Client: The target is nitrogen regulatory protein P-II: MKKLVALNLELVVTIVDGGSGPDVIDITKGAGASGGTILHGRGAGVHDAGRFLGIEIEPEKDIVLTLVPESLTNKVLDALSVEMKLCQPGNGIAFVIDLDKVIGISKIAEYSKVVELDNLLDEDKR

My starting antibody Fv is: VH: EVQLVESGGGLVQPGRSLKLSCLASGSTSDIFSMKWIRQAPGKGLEWVASIFRNIDLTYYADTVKGRFTISRDNARNTLYLQMTSLRSEDTALYYCAALQGGSSPGGPEFWGPGTVVTVSS VL: EIVLTQSPTTMAASPGEKVTLNCLASSSVSYMTWYQQKSGASPKLWIYGTSKLASGVPNRFSGSGSGTSYSLAISSMEAEDVATYYCLHRSPGNKNTFGAGTKLELK

Predicted complex (target, then binder):
């Protein structure tokens, strides 16, 4: 089997309150993304986290990883901003990480540039 | 706050069709998704279908897929459930329910009083 | 697909008794939601995010659990707590999986 490398992909990272991860998946799918991975984490903060009686309250968070073709990223961000109300304080944050090369993607490759890994290795010999 | 009121329930014969409506009022612009959830007499809650206010996606329970169609009219703040090929096991109280965006309750926050559908010969 | 198994099916408690209702998931889940439904009424959101009380829920209620095992507890039973309690798990696609419910009665 040929070793395929997908190019021109970006990772949208969305951090929202715990339990909202499924909503992020639905919003991004509505914008054309294939799906995502939900991680569970803890946020730490000193402001509105409830420093009552010297005890810091750390809210649980869902972190959603959404792999998208770069042509789709702005549509995904717009949908997230509108539907999760990300411009309002405390509702969450989304940001984008550029990805140089991706391996192991079968379905999303229909929307991205795909090359063989052996071709990239040959370029390194130049 | 969001208030929900269902209508359109009734007695129908098996194999016939019925269309339910749910009117939403109050803070309707904050609604993220709406659902139909039913409860057969003396039984528990069963999710039927979901739709989003602004996303063009719909989802159905396997027990109703192909027979029921969920839809919405945002201008009228109304949710619909078109039911076809009705069976006796579809007899239930049908609730309209809503989930607001920007919050994380883990399920619908607002429920209507329900509308009764009875499928009997 | 996740199946939620609630136990006991029915429970009776005297005023002042501690009550614990259980919800067992068929595979690990991260959060559990609970609904209270009184006879003749629509369900009300009661507990979300496993342990957070919905608005207006008395402090005698608590939720806990992780993985496959979740519970709703009442520290001191009151007559107004008579209801059926449902656990719920929400998946992407706004799919809602409910348990069959636990009916709590006054003894």
């Amino acid at each position: 089997m040929k070793k395929l490398v997908a190019l021109n992909l970006e990772l949208v990272v969305t951090i929202v309150d715990g339990g909202s991860g499924p909503d992020v998946i639905d919003i991004t799918k509505g914008a054309g993304a294939s799906g995502g991975t939900i991680l569970h984490g803890r946020g730490a903060g000193v402001h509105d986290a409830g420093r009552f009686l010297g005890i810091e309250i750390e809210p649980e968070k869902d972190i959603v990883l959404t792999l998208v073709p770069e042509s789709l990223t702005n549509k995904v961000l717009d949908a997230l901003s509108v539907e999760m109300k990300l411009c309002q304080p405390g509702n969450g944050i989304a940001f984008v990480i550029d990805l140089d090369k991706v391996i192991g993607i079968s379905k999303i490759a229909e929307y991205s540039k795909v090359v063989e890994l052996d071709n990239l290795l040959d370029e390194d010999k130049r | 706050e969001v208030q929900l009121v269902e209508s359109g329930g009734g007695l129908v014969q098996p194999g016939r069709s019925l269309k339910l409506s749910c009117l939403a009022s109050g803070s309707t612009s904050d609604i993220f998704s709406m659902k139909w959830i039913r409860q057969a007499p003396g039984k528990g809650l069963e999710w039927v279908a979901s739709i989003f206010r602004n996303i063009d996606l719909t989802y159905y329970a396997d027990t109703v897929k192909g027979r029921f169609t969920i839809s919405r009219d945002n201008a009228r703040n109304t949710l619909y459930l078109q039911m076809t090929s009705l069976r006796s096991e579809d007899t239930a109280l049908y609730y309209c329910a809503a989930l607001q965006g920007g919050s994380s309750p883990g399920g619908p926050e607002f429920w209507g009083p329900g509308t009764v559908v009875t499928v009997s010969s | 697909e996740i199946v939620l198994t609630q136990s006991p099916t029915t429970m009776a408690a005297s005023p002042g008794e501690k009550v614990t209702l259980n919800c067992l998931a068929s595979s690990s889940v991260s959060y559990m939601t609970w609904y209270q439904q009184k006879s003749g009424a629509s369900p009300k959101l009661w507990i979300y995010g496993t342990s957070k009380l919905a608005s207006g829920v008395p402090n005698r209620f608590s939720g806990s659990g992780s993985g496959t095992s979740y519970s709703l507890a009442i520290s001191s039973m009151e007559a107004e707590d008579v209801a059926t309690y449902y656990c719920l798990h929400r998946s992407p696609g706004n799919k809602n999986t409910f348990g069959a419910g636990t009916k709590l009665e006054l003894k």

Where does it sit?

Consultant: On a helical face and neighboring strands and loops. I number each chain sequentially and mark antibody residues VH or VL; the rest are the target's. VL Tyr31 packs against Gly18, Gly19 and His40, VL Arg90 pairs with Asp23, and VH Phe32 and VH Phe52 cover the stretch from Asp23 to Ile27. All structures and binding effects here are computed, not measured.

Client: Is it a worse binder after VL S30N?

Consultant: No, it is predicted to bind about the same. The serine packs and hydrogen-bonds with His40, while asparagine only grazes it, so that bond seems dispensable.

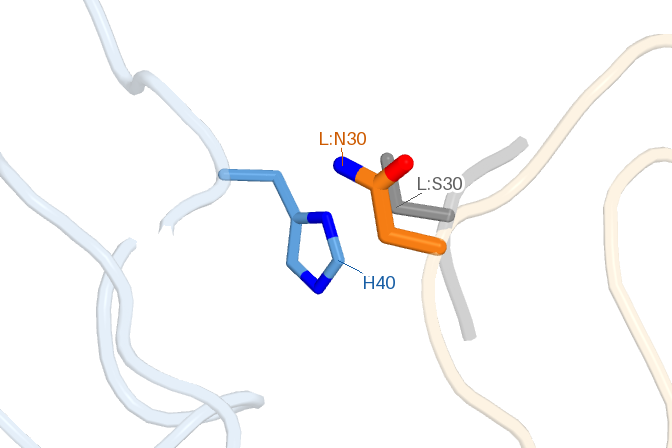
VL S30N beside His40, with the old side chain gray, the new one orange and the target blue. Throughout, dashed lines are the polar contacts of just the one model drawn; a bond that most other predictions lack is treated as absent in the text.

Client: With VH I55R, is binding tightened or loosened?

Consultant: Tightened, the predictions suggest, so this becomes the working design. Isoleucine packs against Ile27, whereas arginine has no lasting contact. The benefit may be indirect: VH Phe52 takes up Ile27, VH Ser29 bonds to Lys85, and VH Arg53 to the Val82 backbone.

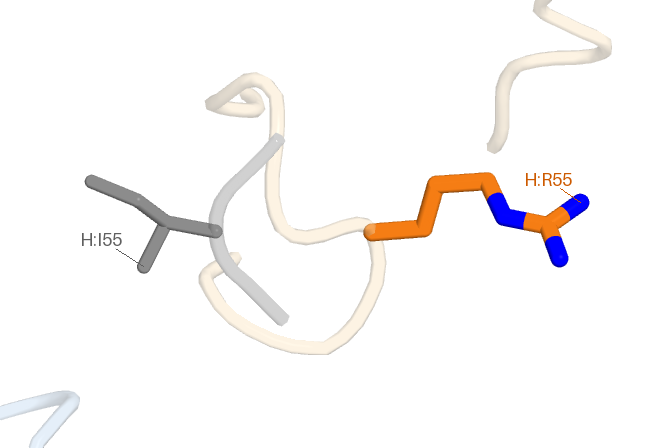
VH I55R, with the old binder laid onto the new pose and no target residue close enough to draw.

Client: Would VH S29N with VL N94Y help or hurt?

Consultant: Hurt badly, as modelled; the mutant finds no reliable placement. The serine's backbone bonds to Lys85, and the asparagine grips Asp26 through backbone and side chain. A bulky tyrosine may not fit there, but either substitution could be responsible.

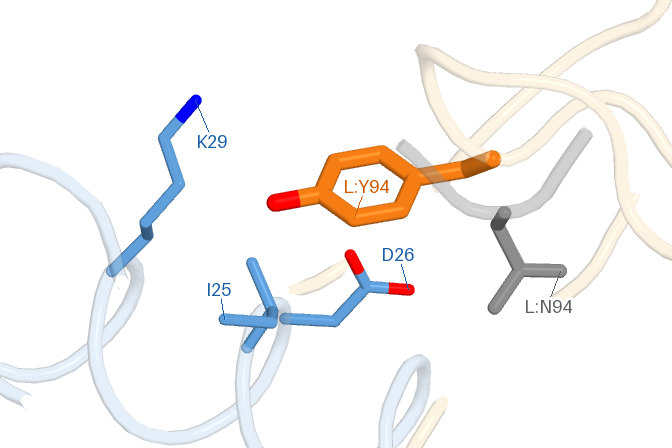
VL N94Y laid onto the earlier pose, near Ile25, Asp26 and Lys29.

Client: Say whether VH G101D with VH G102V hurts or helps.

Consultant: Neither, by prediction. Both glycines only brush the target. Valine adds packing on Met84 and Asn91, but aspartate stays marginal and VH Asp30 loses its salt bridge to Lys85, perhaps offsetting the gain.

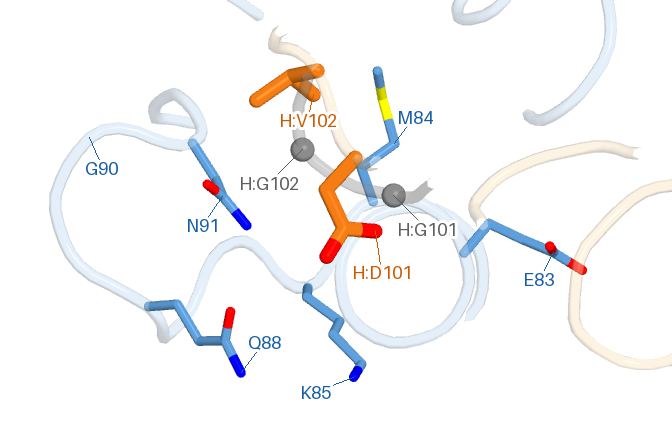
VH G101D and G102V near Met84, Lys85, Gln88 and Asn91.

Client: Does VL P92V make it a worse binder?

Consultant: No, expected binding is similar. Valine packs on Pro22 and Ile25 as proline does, so either compact hydrophobe seems adequate, although some polar contacts drop away, including the VL Asn94 side-chain bond to Asp26.

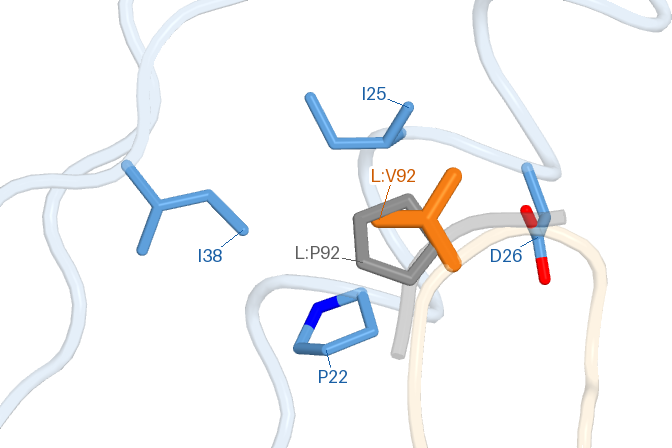
VL P92V against Pro22 and Ile25.

Client: Do VL S30Y and VL N94T together tighten or loosen binding?

Consultant: They are predicted to loosen it. Tyrosine packs on His40 without serine's hydrogen bond. Threonine keeps the backbone bond to Asp26 but trades the side-chain bond for packing. This mutant alone cannot apportion the blame.

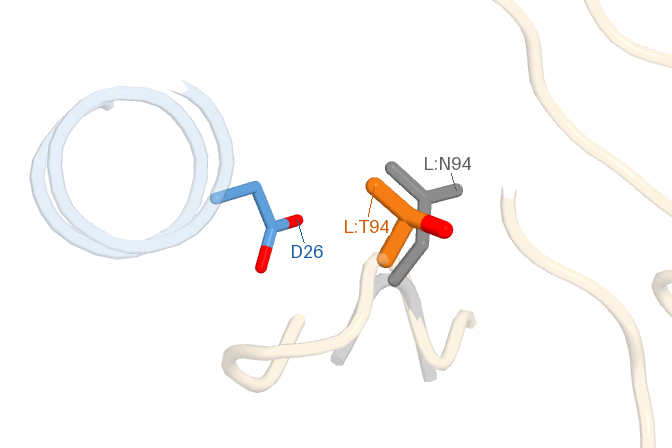
VL N94T beside Asp26.

Client: Would VH G102M help or hurt?

Consultant: Neither, really, in the prediction. Methionine reaches Val16, Met84 and Asn91, where glycine makes little contact, while VH Arg53 lets go of Val82. Extra bulk here seems tolerated but unrewarded.

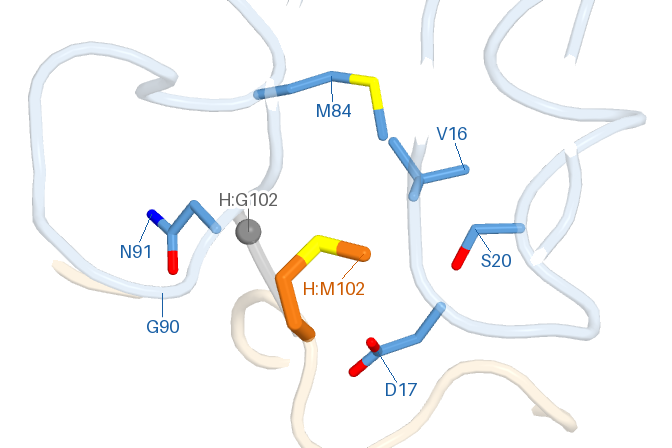
VH G102M near Val16, Met84 and Asn91.

Client: Tell me whether VH Y59W hurts or helps.

Consultant: Neither, as computed. Both rings rest against Asp26, and added packing by VH Phe32 and VH Phe52 brings no evident advantage.

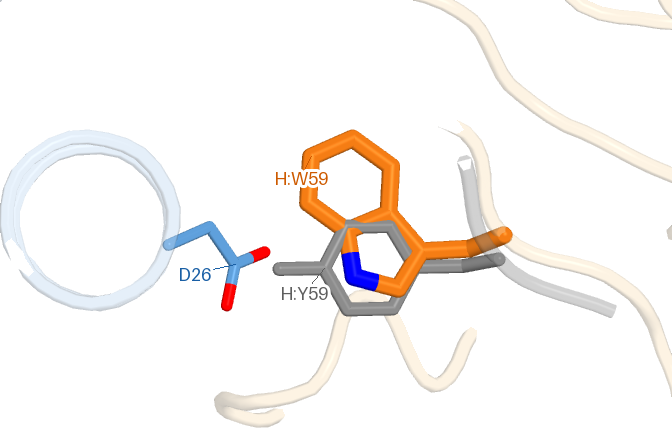
VH Y59W against Asp26.

Client: Is VL S91G worse than the working design?

Consultant: No, its predicted binding is much the same. Serine and glycine both just skim Pro22, so the side chain probably contributes little.

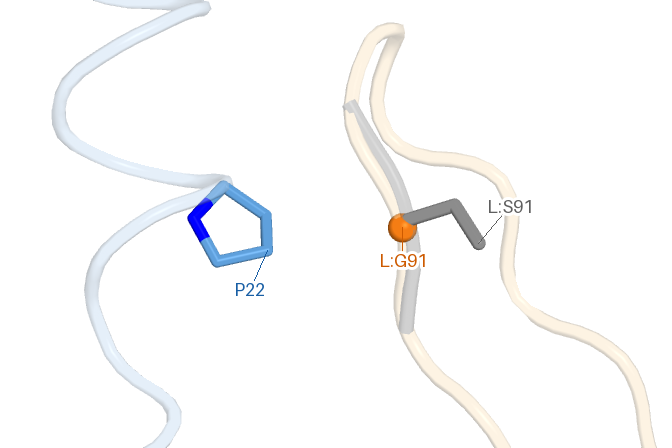
VL S91G near Pro22.

Client: With VH S29G, is binding tighter or looser?

Consultant: Looser, by the look of the prediction. The backbone bond to Lys85 survives. VH Arg53 releases Val82, but that also happens in harmless mutants, so the contacts don't explain this. Glycine may make CDR-H1 too flexible.

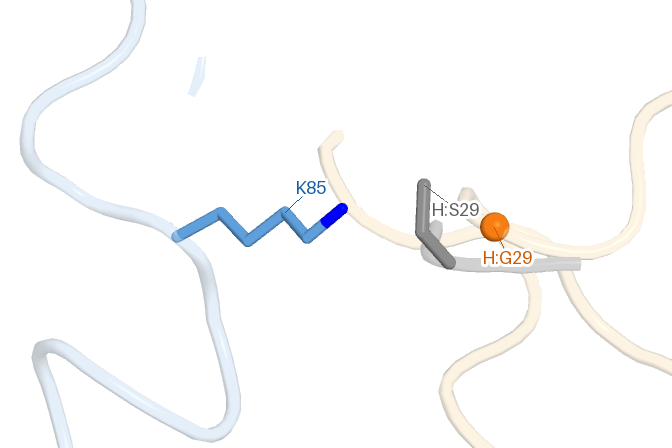
VH S29G beside Lys85.

Client: Would VH R53K with VH S104V help or hurt?

Consultant: Hurt, the predictions say. Arginine bonds to the backbones of Val82 and Glu83 and packs on Glu83 and Lys85; lysine holds none of this. The serine hardly meets Ser20, and valine finds no stable partner. Losing the guanidinium's multiple hydrogen-bond donors is the likelier cause, though it isn't isolated.

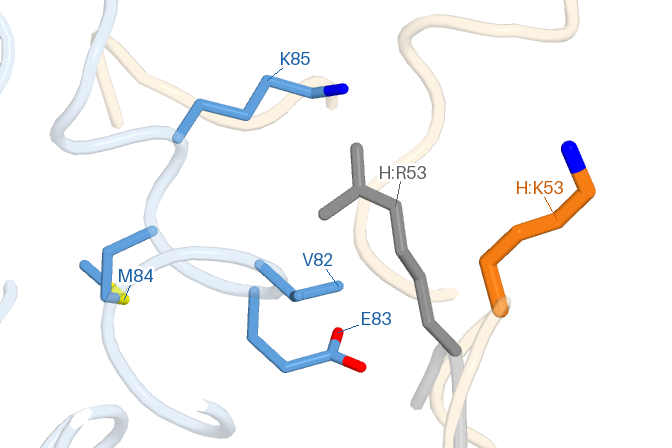
VH R53K near Val82, Glu83 and Lys85.

Client: Say whether VH L57R hurts or helps.

Consultant: It is predicted to hurt severely, leaving no trustworthy pose. Leucine lies against Ile27, and a long, charged side chain presumably suits that hydrophobic spot poorly.

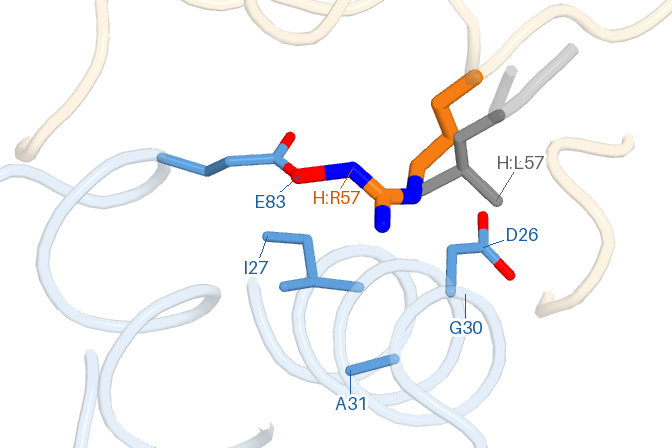
VH L57R near Asp26, Ile27 and Gly30.

Client: Is the binder worse after VL S30Y alone?

Consultant: No, it is predicted to bind better, and becomes the working design. Tyrosine gives up serine's hydrogen bond, but its ring plausibly offers His40 a broader packing surface. That points to VL N94T as the liability in the earlier pair.

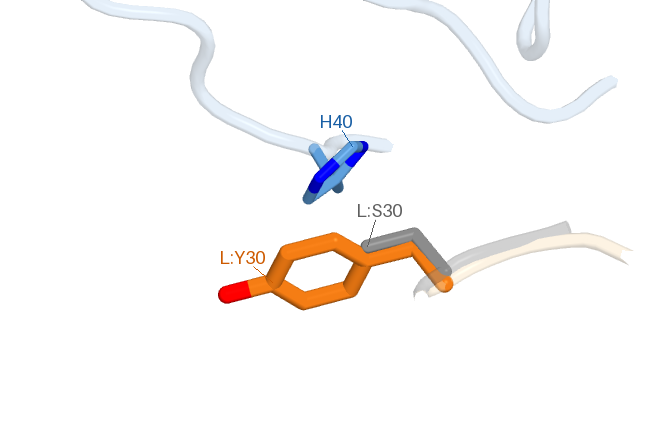
VL S30Y against His40.

Client: With VH G101V and VH P105R, is binding tightened or loosened?

Consultant: Tightened, as modelled, and both are carried forward. Valine packs on Met84 and Asn91, where glycine has no steady hold. Arginine exchanges proline's contact with Gly19 for packing and a salt bridge with Asp17. Both look chemically well matched, but neither can take sole credit.

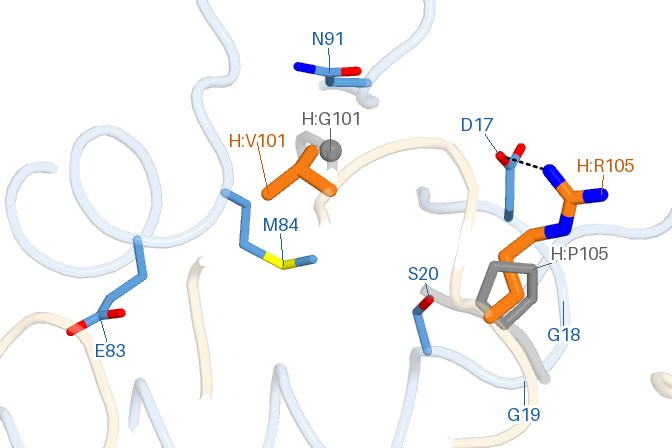
VH G101V and P105R near Asp17, Met84 and Asn91.

Client: Would VH F52W with VL Y30Q help or hurt?

Consultant: Hurt greatly, by prediction. Phenylalanine spans Asp26, Ile27 and Glu83; tryptophan keeps only Asp26, and neighboring VH Arg53 loses several contacts. Glutamine packs and hydrogen-bonds with His40 but removes the ring. Oversized tryptophan may disturb CDR-H2, though both substitutions could contribute.

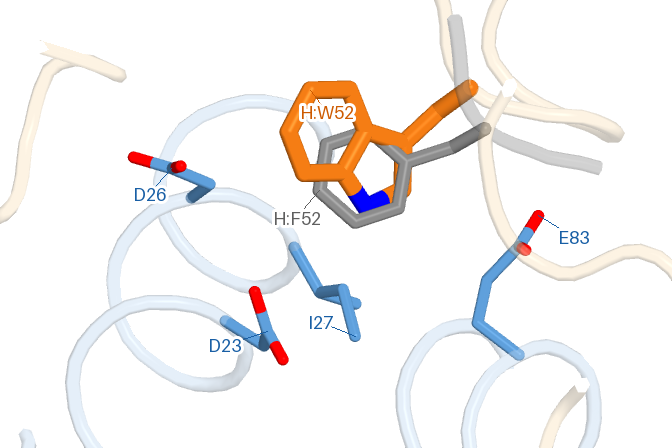
VH F52W near Asp26, Ile27 and Glu83.

Client: Tell me whether VH D30Y hurts or helps.

Consultant: Neither, as computed. The salt bridge to Lys85 gives way to glancing contact with Lys85 and Gln88, so that charge pair appears optional.

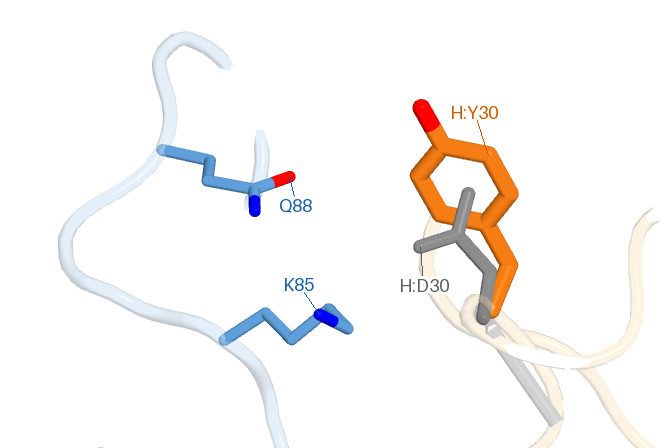
VH D30Y near Lys85 and Gln88.

Client: Is it a worse binder after VL Y30F?

Consultant: No, it is expected to bind about equally. Both pack on His40, suggesting that the ring matters and the hydroxyl doesn't.

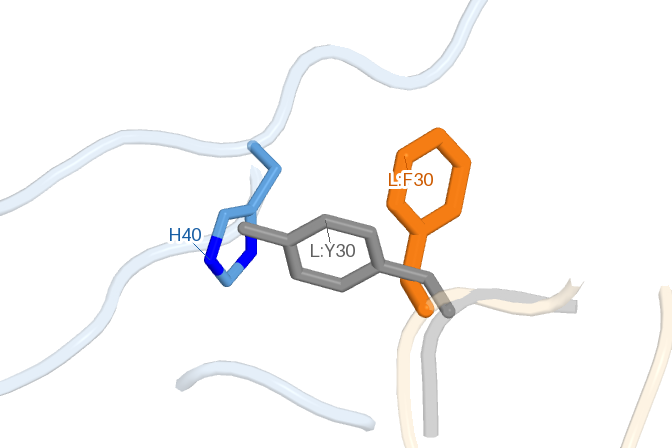
VL Y30F against His40.

Client: Which design is best overall?

Consultant: The one carrying VH I55R, G101V and P105R with VL S30Y, predicted to bind far better than the start: VH: EVQLVESGGGLVQPGRSLKLSCLASGSTSDIFSMKWIRQAPGKGLEWVASIFRNRDLTYYADTVKGRFTISRDNARNTLYLQMTSLRSEDTALYYCAALQVGSSRGGPEFWGPGTVVTVSS VL: EIVLTQSPTTMAASPGEKVTLNCLASSSVYYMTWYQQKSGASPKLWIYGTSKLASGVPNRFSGSGSGTSYSLAISSMEAEDVATYYCLHRSPGNKNTFGAGTKLELK

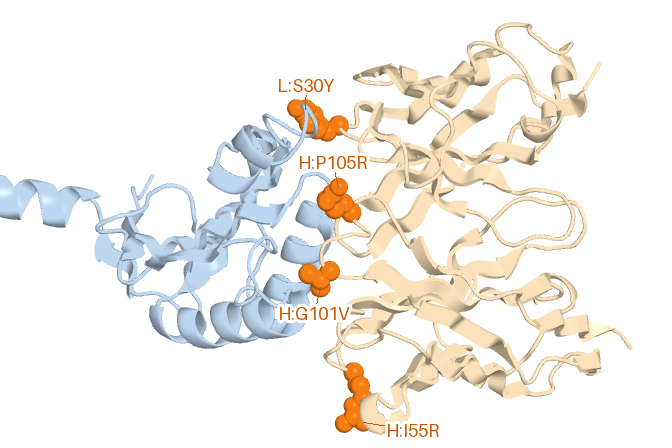
The final complex, target pale blue and binder pale orange, with changed side chains as orange spheres.

Client: So what does this target want?

Consultant: The predictions favor an aromatic ring at VL position 30 against His40, and the pairing of hydrophobic VH Val101 on Met84 and Asn91 with positive VH Arg105 at Asp17. They also favor VH Arg55, apparently indirectly.

These build on VH Phe52 across Asp26, Ile27 and Glu83, VH Arg53 donating hydrogen bonds to the Val82 and Glu83 backbones, VL Asn94 at Asp26, and a compact hydrophobe at VL position 92. VL Tyr31 and VL Arg90 also sit in the modelled interface, but no mutant tests them.

The predictions argue against arginine at VH position 57, glycine at VH position 29 and threonine at VL position 94. Replacing VH Phe52 or VH Arg53 also looks risky, though that evidence comes from double mutants.